# Redesigning a minibinder for a bacterial DUF2267 protein

The target was a bacterial DUF2267 domain-containing protein.

Target sequence: MPVPVEYQRASDDFYRYLIDARDTAGLWSTHVTYTMTQGVFQTFRRRLSTEDAIAFANVLPICLKALFVTDWNTNEPQKPFETREEMTKEVKSLRREHNFSTETAIRDVATVLRRYVDEEAFDRVLAQLPDGAFDFWEV

Starting minibinder: DEDEEEEEELEEFREEIRKGLNELLERFYEKQKSGKLSNEEQIDYYQEIGSLLNMIPLVDKRLDEIRSQ

A model of the two together, with the target as the first chain:
């Protein structure tokens, strides 16, 4: 077998994630769920150094890893972790016209994402990231 | 009609995106198993994959608009 099953099924697994997250968040379409996931990822990523962001991305499924690193300006100043309320406002600001993320967006993405990762590896990498990173993904 | 034709063209484009994504993932796997990719090179590959992914919501949004008319 020249290509692992994970790579062969990567796009289908990504759509499965989107459907699961749509249903969990109570959204009507996968395209708005896509934007919600982007917002959560970009909000979290902005609090990490480049090396820490890569370490986190490595525990993600392939297409979610790709989404996590998309549109990444590594020259932007790193931001501190803030309250979930403040960071949720940041999530909702991404592409305002197309963003229908809810007040529970971070929790909903975290709930679903944990179903698609090795949770032990996920928690292990978060414990090595700056303070606030573990709490960001707390369900 | 024109909406029916647009819908079919969008579905074909969506399938072309899926095929392109799978081909890109195969190429990335072949290079990654060599063990010679730096972190920067891996990021570049994932960003190329992400560029294809970003086209999906644009297509799906237009399909939803046509189907809800």
């Amino acid at each position: 077998m020249p290509v692992p099953v994970e790579y062969q099924r990567a796009s289908d697994d990504f759509y499965r994630y989107l459907i699961d997250a749509r249903d969990t968040a109570g959204l009507w379409s996968t395209h708005v769920t896509y934007t919600m996931t982007q917002g959560v990822f970009q909000t979290f990523r902005r609090r990490l150094s480049t090396e820490d962001a890569i370490a986190f991305a490595n525990v993600l499924p392939i297409c979610l890893k790709a989404l996590f690193v998309t549109d990444w300006n590594t020259n932007e100043p790193q931001k501190p972790f803030e309250t979930r309320e403040e960071m949720t406002k940041e999530v909702k600001s991404l592409r305002r016209e197309h963003n229908f993320s809810t007040e529970t967006a971070i929790r909903d993405v975290a709930t679903v994402l944990r179903r698609y990762v090795d949770e032990e590896a996920f928690d292990r990498v978060l414990a090595q990231l700056p303070d606030g990173a573990f709490d960001f993904w707390e369900v | 009609d024109e909406d029916e034709e647009e819908e079919e063209e969008l579905e074909e484009f969506r399938e072309e995106i899926r095929k392109g994504l799978n081909e890109l993932l195969e190429r990335f796997y072949e290079k990654q198993k060599s063990g010679k990719l730096s972190n920067e090179e891996q990021i570049d590959y994932y960003q190329e994959i992400g560029s294809l992914l970003n086209m999906i919501p644009l297509v799906d949004k237009r399909l939803d608009e046509i189907r809800s008319q």

All structures and binding changes here were predicted by computer, and none was checked by experiment.

## Proline 57 to asparagine

Pro57, in the binder's second helix, rested against the target's His31 and Tyr34. Changing it to asparagine was predicted to raise binding, and this variant became the baseline.

Asn57 kept both partners. Elsewhere, binder Lys61 gained a hydrogen bond to target His98 and Leu25 reached target Ala10, while contacts with the target's Ile54 and Trp72 disappeared. Proline cannot donate a backbone hydrogen bond, so replacing it may have let the helix settle differently.

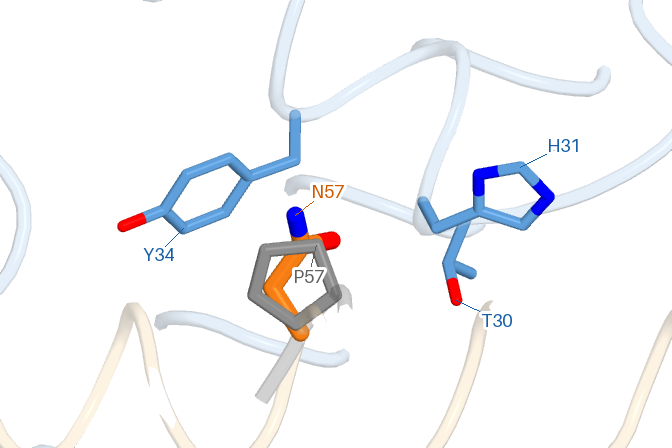
Proline 57 (gray) to asparagine (orange), with target Thr30, His31 and Tyr34 in blue. Each close-up shows one of several predicted models, with close polar atoms joined by dashes; a bond that most other predictions lack is treated as absent in the text.

## Tyrosine 29 to isoleucine

In the binder's first helix, Tyr29 lay against target Val3, Pro4 and Tyr7. Relative to the baseline, isoleucine greatly weakened the predicted association.

No reliable binding arrangement emerged, leaving no contacts to explain the loss. Isoleucine branches right next to the backbone, a shape that may have fitted poorly here.

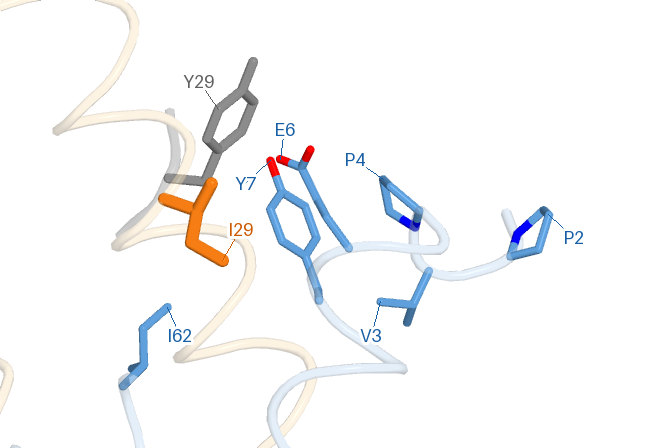
Tyrosine 29 to isoleucine, near target Val3, Pro4 and Tyr7.

## Tyrosine 29 to serine, asparagine 57 to leucine

This variant replaced both Tyr29, beside the target's N-terminal residues, and Asn57, beside target His31 and Tyr34. It was a far weaker predicted binder.

The complex could not be modelled with confidence. Serine removed a broad ring and leucine removed a polar amide, and either could have been responsible.

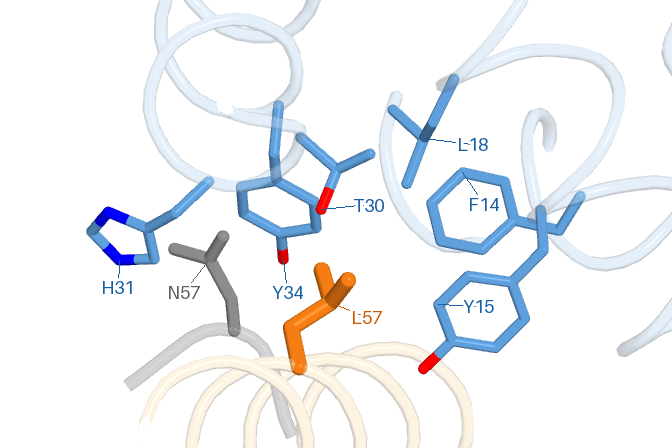
Asparagine 57 to leucine, near target Thr30, His31 and Tyr34.

## Leucine 53 to glutamine

Leu53, in the binder's second helix, nestled against target Phe14 and Cys63. The expected effect of glutamine on affinity was detrimental.

Gln53 kept both contacts and added a hydrogen bond to the Cys63 backbone, but binder Asn54 lost its backbone bond to target Tyr34. The new bond probably did not repay the cost of pulling a polar group out of water into a greasy site.

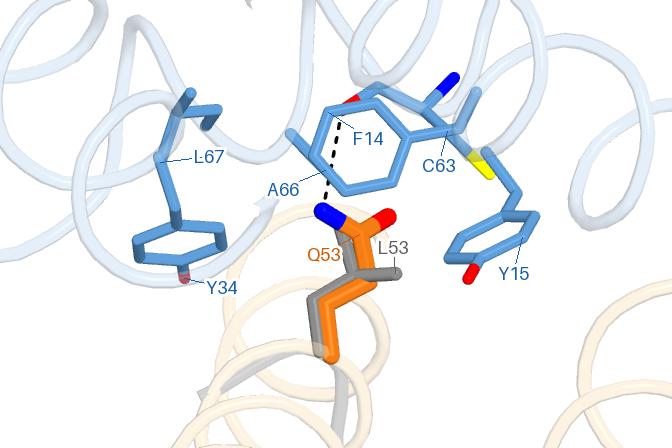
Leucine 53 to glutamine, among target Phe14, Tyr34 and Cys63.

## Tyrosine 46 to asparagine, asparagine 54 to lysine

On the same helix, Tyr46 covered target Ile62, Lys65, Ala66 and Val69 and hydrogen-bonded to Lys65, while Asn54 had its backbone bond to Tyr34. Introducing asparagine and lysine, respectively, was predicted to lower binding sharply.

The binder found no convincing placement. A short amide would struggle to cover that largely nonpolar patch, though the lysine may also have contributed.

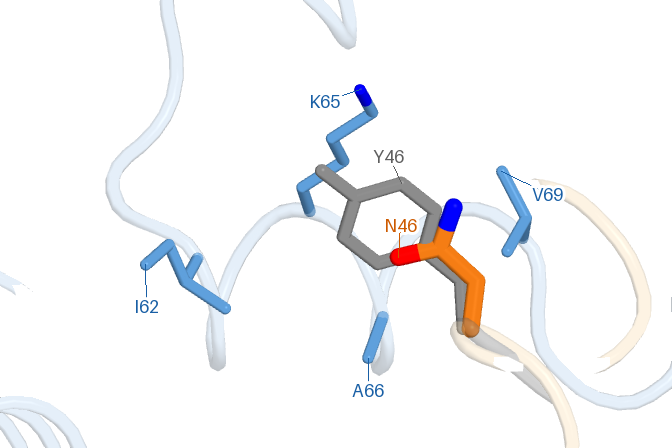
Tyrosine 46 to asparagine, facing target Ile62, Lys65, Ala66 and Val69.

## Lysine 61 to leucine

Binder Lys61 touched target His31 and hydrogen-bonded to His98, but also sat near the positive charge of Arg95. Against the baseline, leucine weakened the modelled association.

Leu61 touched both histidines but could not hydrogen-bond to them, and binder Asp64 lost its bond to target Ser29. Those polar links apparently mattered more than relief from charge repulsion.

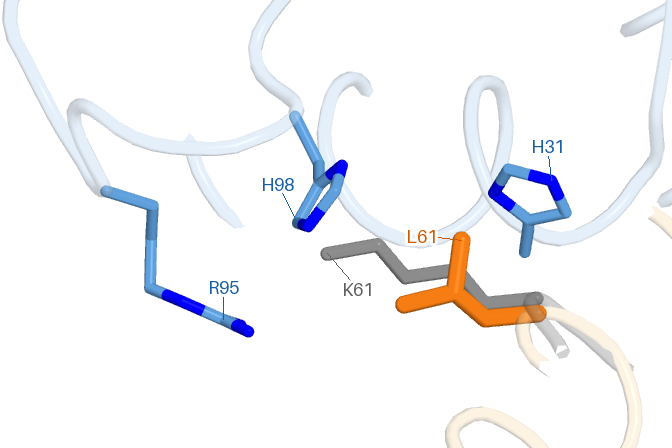
Lysine 61 to leucine, near target His31, Arg95 and His98.

## Asparagine 22 to histidine

Asn22, in the binder's first helix, hydrogen-bonded to target Ser11. The histidine variant was predicted to be a much weaker binder.

It yielded no trustworthy complex. Histidine can form hydrogen bonds too, but its larger, rigid ring may not have fitted beside the serine.

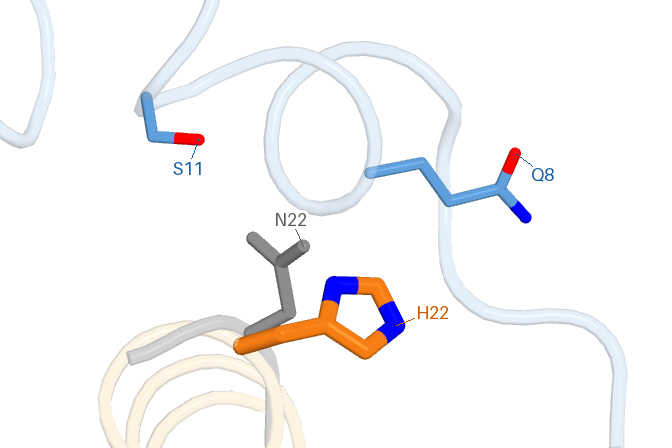
Asparagine 22 to histidine, near target Gln8 and Ser11.

## Leucine 53 to glutamine, isoleucine 56 to threonine

Leu53 met target Phe14 and Cys63, and Ile56, a helical turn along, leaned on target Tyr15. The computed effect of mutating them to glutamine and threonine was detrimental.

Gln53 again bonded to the Cys63 backbone, while Thr56 made no lasting contact with the target. Threonine was probably too short and polar for Tyr15, but glutamine alone had already been unfavorable, so threonine's share was unclear.

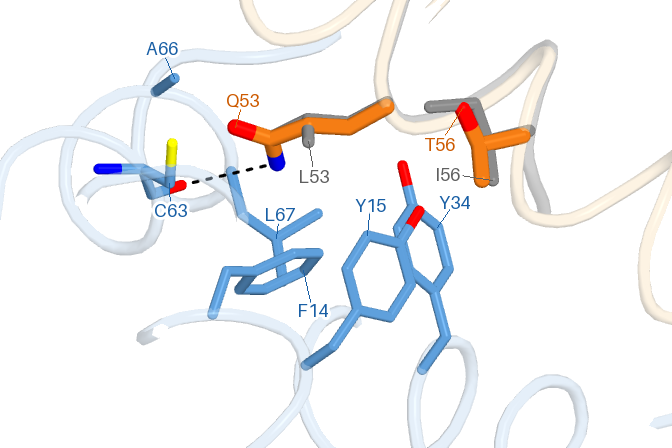
Leucine 53 to glutamine and isoleucine 56 to threonine, with target Phe14, Tyr15 and Cys63.

## Isoleucine 49 to tryptophan, asparagine 54 to tryptophan

In the binder's second helix, Ile49 sat against target Ala66, and the Asn54 backbone bonded to target Tyr34. Introducing tryptophan at both positions was predicted to lower binding greatly.

No dependable bound structure resulted. One or both of the bulky rings may have kept the helix from lying against the target.

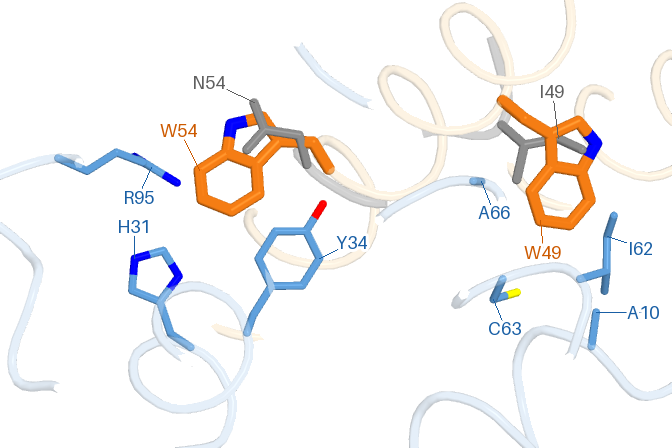
Isoleucine 49 and asparagine 54 to tryptophan, with target Tyr34, Ile62 and Ala66.

## Leucine 25 to isoleucine

Leu25, in the binder's first helix, touched target Ala10. Relative to the baseline, isoleucine strengthened the predicted association, and the mutation was carried forward alongside Asn57.

Ile25 kept Ala10 and also reached target Tyr7. The two side chains are equal in size and similarly hydrophobic, so the gain likely came from a better match in shape.

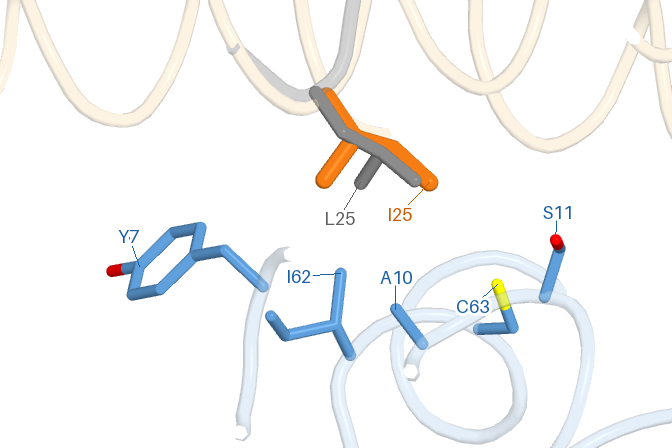
Leucine 25 to isoleucine, near target Tyr7, Ala10 and Ser11.

## Asparagine 57 to glycine, aspartate 60 to valine

Binder Asn57 lay against target His31 and Tyr34, while Asp60 only grazed Thr30 and His31. The glycine and valine variant was a far weaker predicted binder.

Its position on the target was unresolved. Both replacements tend to disfavor helices, and both removed polar side chains near His31, but their effects could not be separated.

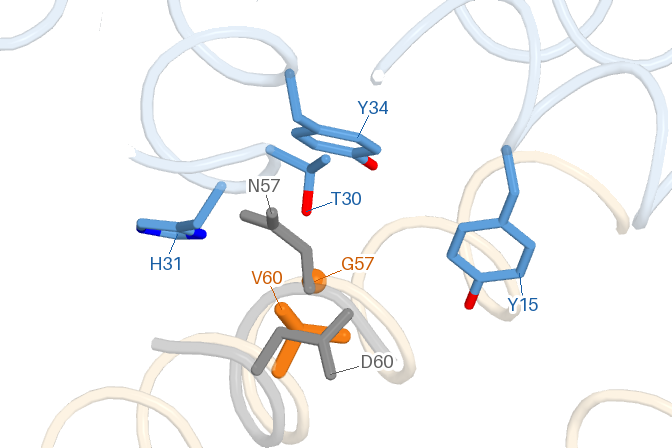
Asparagine 57 to glycine and aspartate 60 to valine, near target Thr30, His31 and Tyr34.

## Asparagine 22 to valine, isoleucine 25 to alanine

Asn22 bonded to target Ser11, and Ile25 contacted target Tyr7 and Ala10. The expected effect of valine and alanine at these positions was strongly detrimental.

Modelling produced no credible complex. Valine has no polar group for the serine and alanine has little reach, so the first helix may have lost neighboring footholds at once.

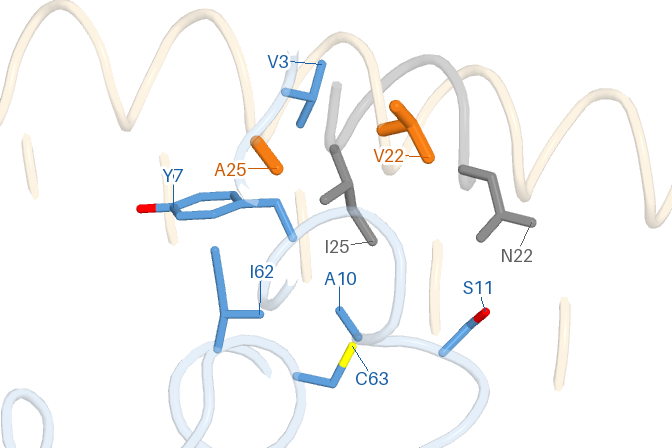
Asparagine 22 to valine and isoleucine 25 to alanine, with target Tyr7, Ala10 and Ser11.

## Asparagine 22 to alanine, tyrosine 29 to glycine

This variant trimmed Asn22, the partner of target Ser11, and Tyr29, which covered target Val3, Pro4 and Tyr7. Introducing alanine and glycine was predicted to lower binding.

Ala22 had no consistent partner, Gly29 merely brushed Tyr7, and binder Gln32 lost its hydrogen bond to that tyrosine. Still, the loss was milder than with His22 or Ile29, hinting that a gap was easier to tolerate than an ill-fitting side chain.

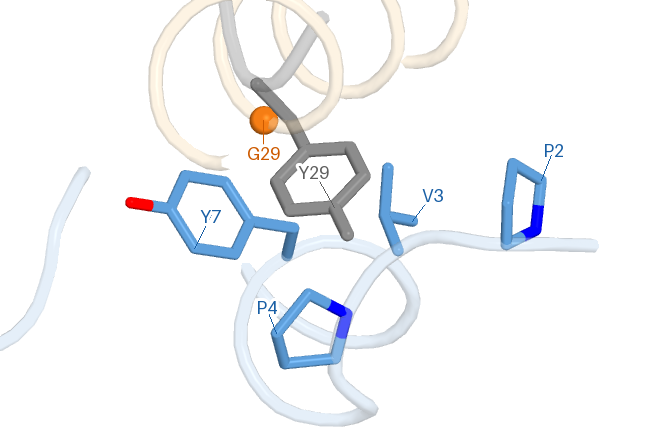
Tyrosine 29 to glycine, near target Val3, Pro4 and Tyr7.

## Asparagine 22 to aspartate

Here Asn22, with its bond to target Ser11, was mutated alone. Compared with the baseline, aspartate strengthened the modelled association, and it joined Ile25 and Asn57 in the new baseline.

Asp22 preserved the bond. Binder Arg18 now also engaged Ser11 and regained the salt bridge to target Asp12 seen in the starting design, although Tyr46 lost its bond to target Lys65. Aspartate keeps asparagine's shape and accepts hydrogen bonds well, and its charge may have helped position Arg18, a turn away.

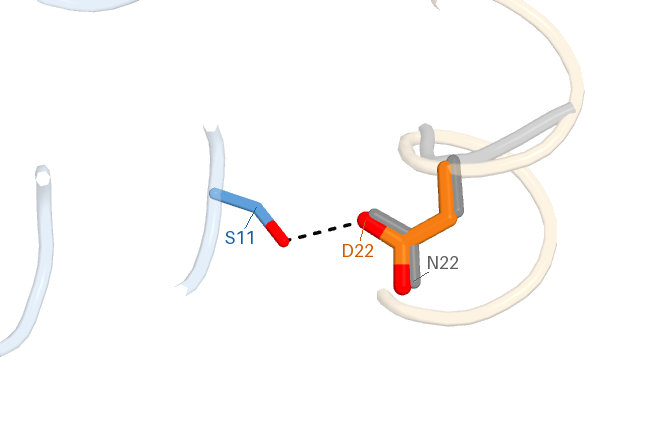
Asparagine 22 to aspartate, beside target Ser11.

## Tyrosine 29 to leucine

Tyr29 still lay across target Val3, Pro4 and Tyr7. The leucine variant was predicted to be neither clearly stronger nor weaker, so the baseline kept tyrosine.

Leu29 contacted target Ile62 instead. Binder Ile25 and Phe28 lost Tyr7, while Glu15 gained a salt bridge to target Arg9. The new contacts seemingly offset the old, suggesting that the aromatic ring was not essential. Unlike isoleucine, leucine branches farther from the backbone, which may have eased its fit.

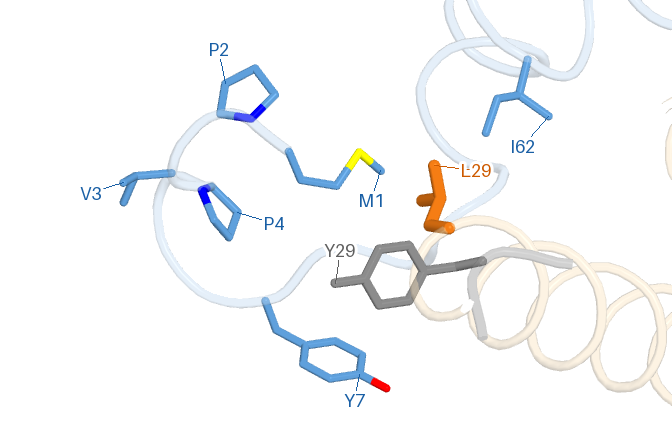
Tyrosine 29 to leucine, with target Val3, Pro4, Tyr7 and Ile62.

## Arginine 18 to leucine

Arg18, in the binder's first helix, touched target Ser11 and Tyr15, hydrogen-bonded to the serine and formed a salt bridge with Asp12. The predicted effect of leucine on affinity was detrimental.

Leu18 retained only Tyr15. It could mimic the nonpolar stem of arginine but not the charged tip, which likely explained the loss.

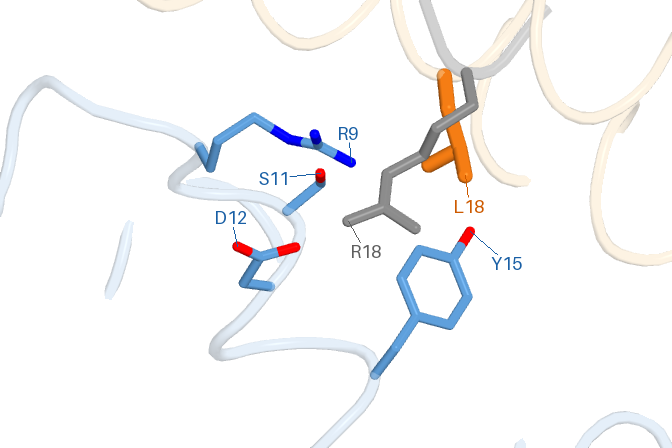
Arginine 18 to leucine, near target Ser11, Asp12 and Tyr15.

## Arginine 18 to tyrosine

The next variant also replaced Arg18, the partner of target Ser11, Asp12 and Tyr15. Introducing tyrosine was predicted to lower binding substantially.

Tyr18 touched only Ser11, without a hydrogen bond, and binder Ile56 lost target Tyr15 too. Besides giving up the salt bridge, the stiff ring may have disturbed the packing that leucine had spared.

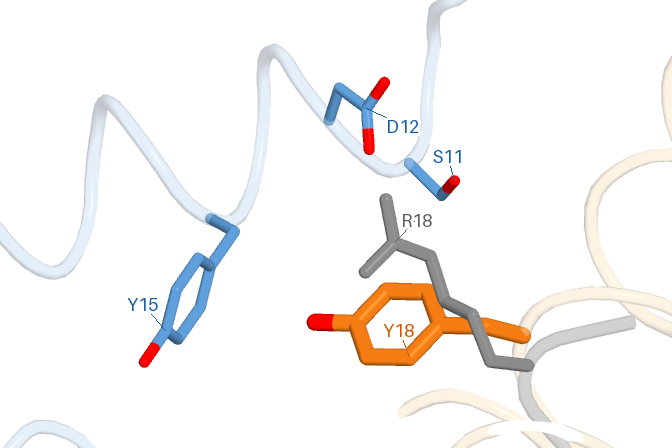
Arginine 18 to tyrosine, near target Ser11, Asp12 and Tyr15.

## Glutamine 32 to glutamate, asparagine 54 to glycine

Gln32, in the binder's first helix, hydrogen-bonded to target Tyr7, while Asn54, in the second, bonded to target Tyr34 through its backbone. Relative to the baseline, glutamate and glycine together strengthened the predicted association, and both were kept.

Both bonds survived, and binder Ile43 and Gln47 gained packing against target Ile54 and Val69, respectively. Glutamate may have been a better acceptor for the tyrosine hydroxyl, or glycine may have let the helix sit closer. Neither mutation was tried alone.

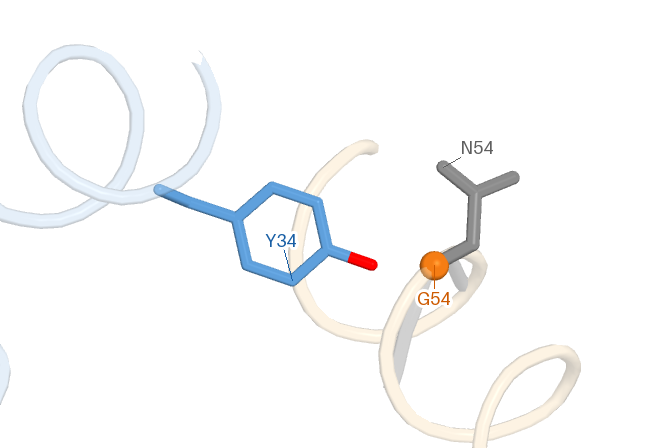
Asparagine 54 to glycine, beside target Tyr34.

## The resulting design

The best design overall combined Asp22, Ile25, Glu32, Gly54 and Asn57. Its interface was modelled with confidence, and it was predicted to bind far better than the starting design.

Final sequence: DEDEEEEEELEEFREEIRKGLDELIERFYEKEKSGKLSNEEQIDYYQEIGSLLGMINLVDKRLDEIRSQ

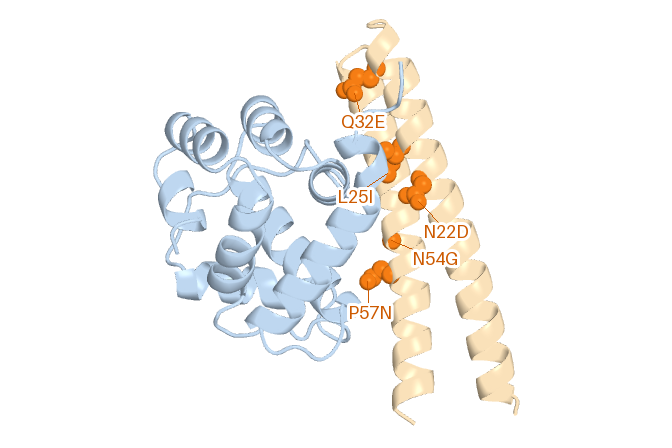
The final complex, with the target in pale blue, the binder in pale orange and the side chains that differ from the start as orange spheres.

## What this target wants from a binder

On the binder's first helix, the predictions favored arginine at 18 for target Ser11 and Asp12, a compact acceptor such as aspartate at 22 for Ser11, and isoleucine at 25 for Tyr7 and Ala10. Position 29 accepted tyrosine or leucine, but not isoleucine.

On the second helix, they favored hydrophobic leucine at 53 against target Phe14 and Cys63, asparagine over proline at 57 by His31 and Tyr34, and lysine over leucine at 61 for His98. Binder Tyr46, Ile49 and Ile56 supplied further nonpolar contact, though none was mutated alone. Glu32 and Gly54, bonded to target Tyr7 and Tyr34, were favored as a pair.

The predictions argued against removing the charge at 18, placing a histidine ring at 22 or putting a polar amide at 53. Large side chains at 54 also deserve caution, although they appeared only alongside other mutations.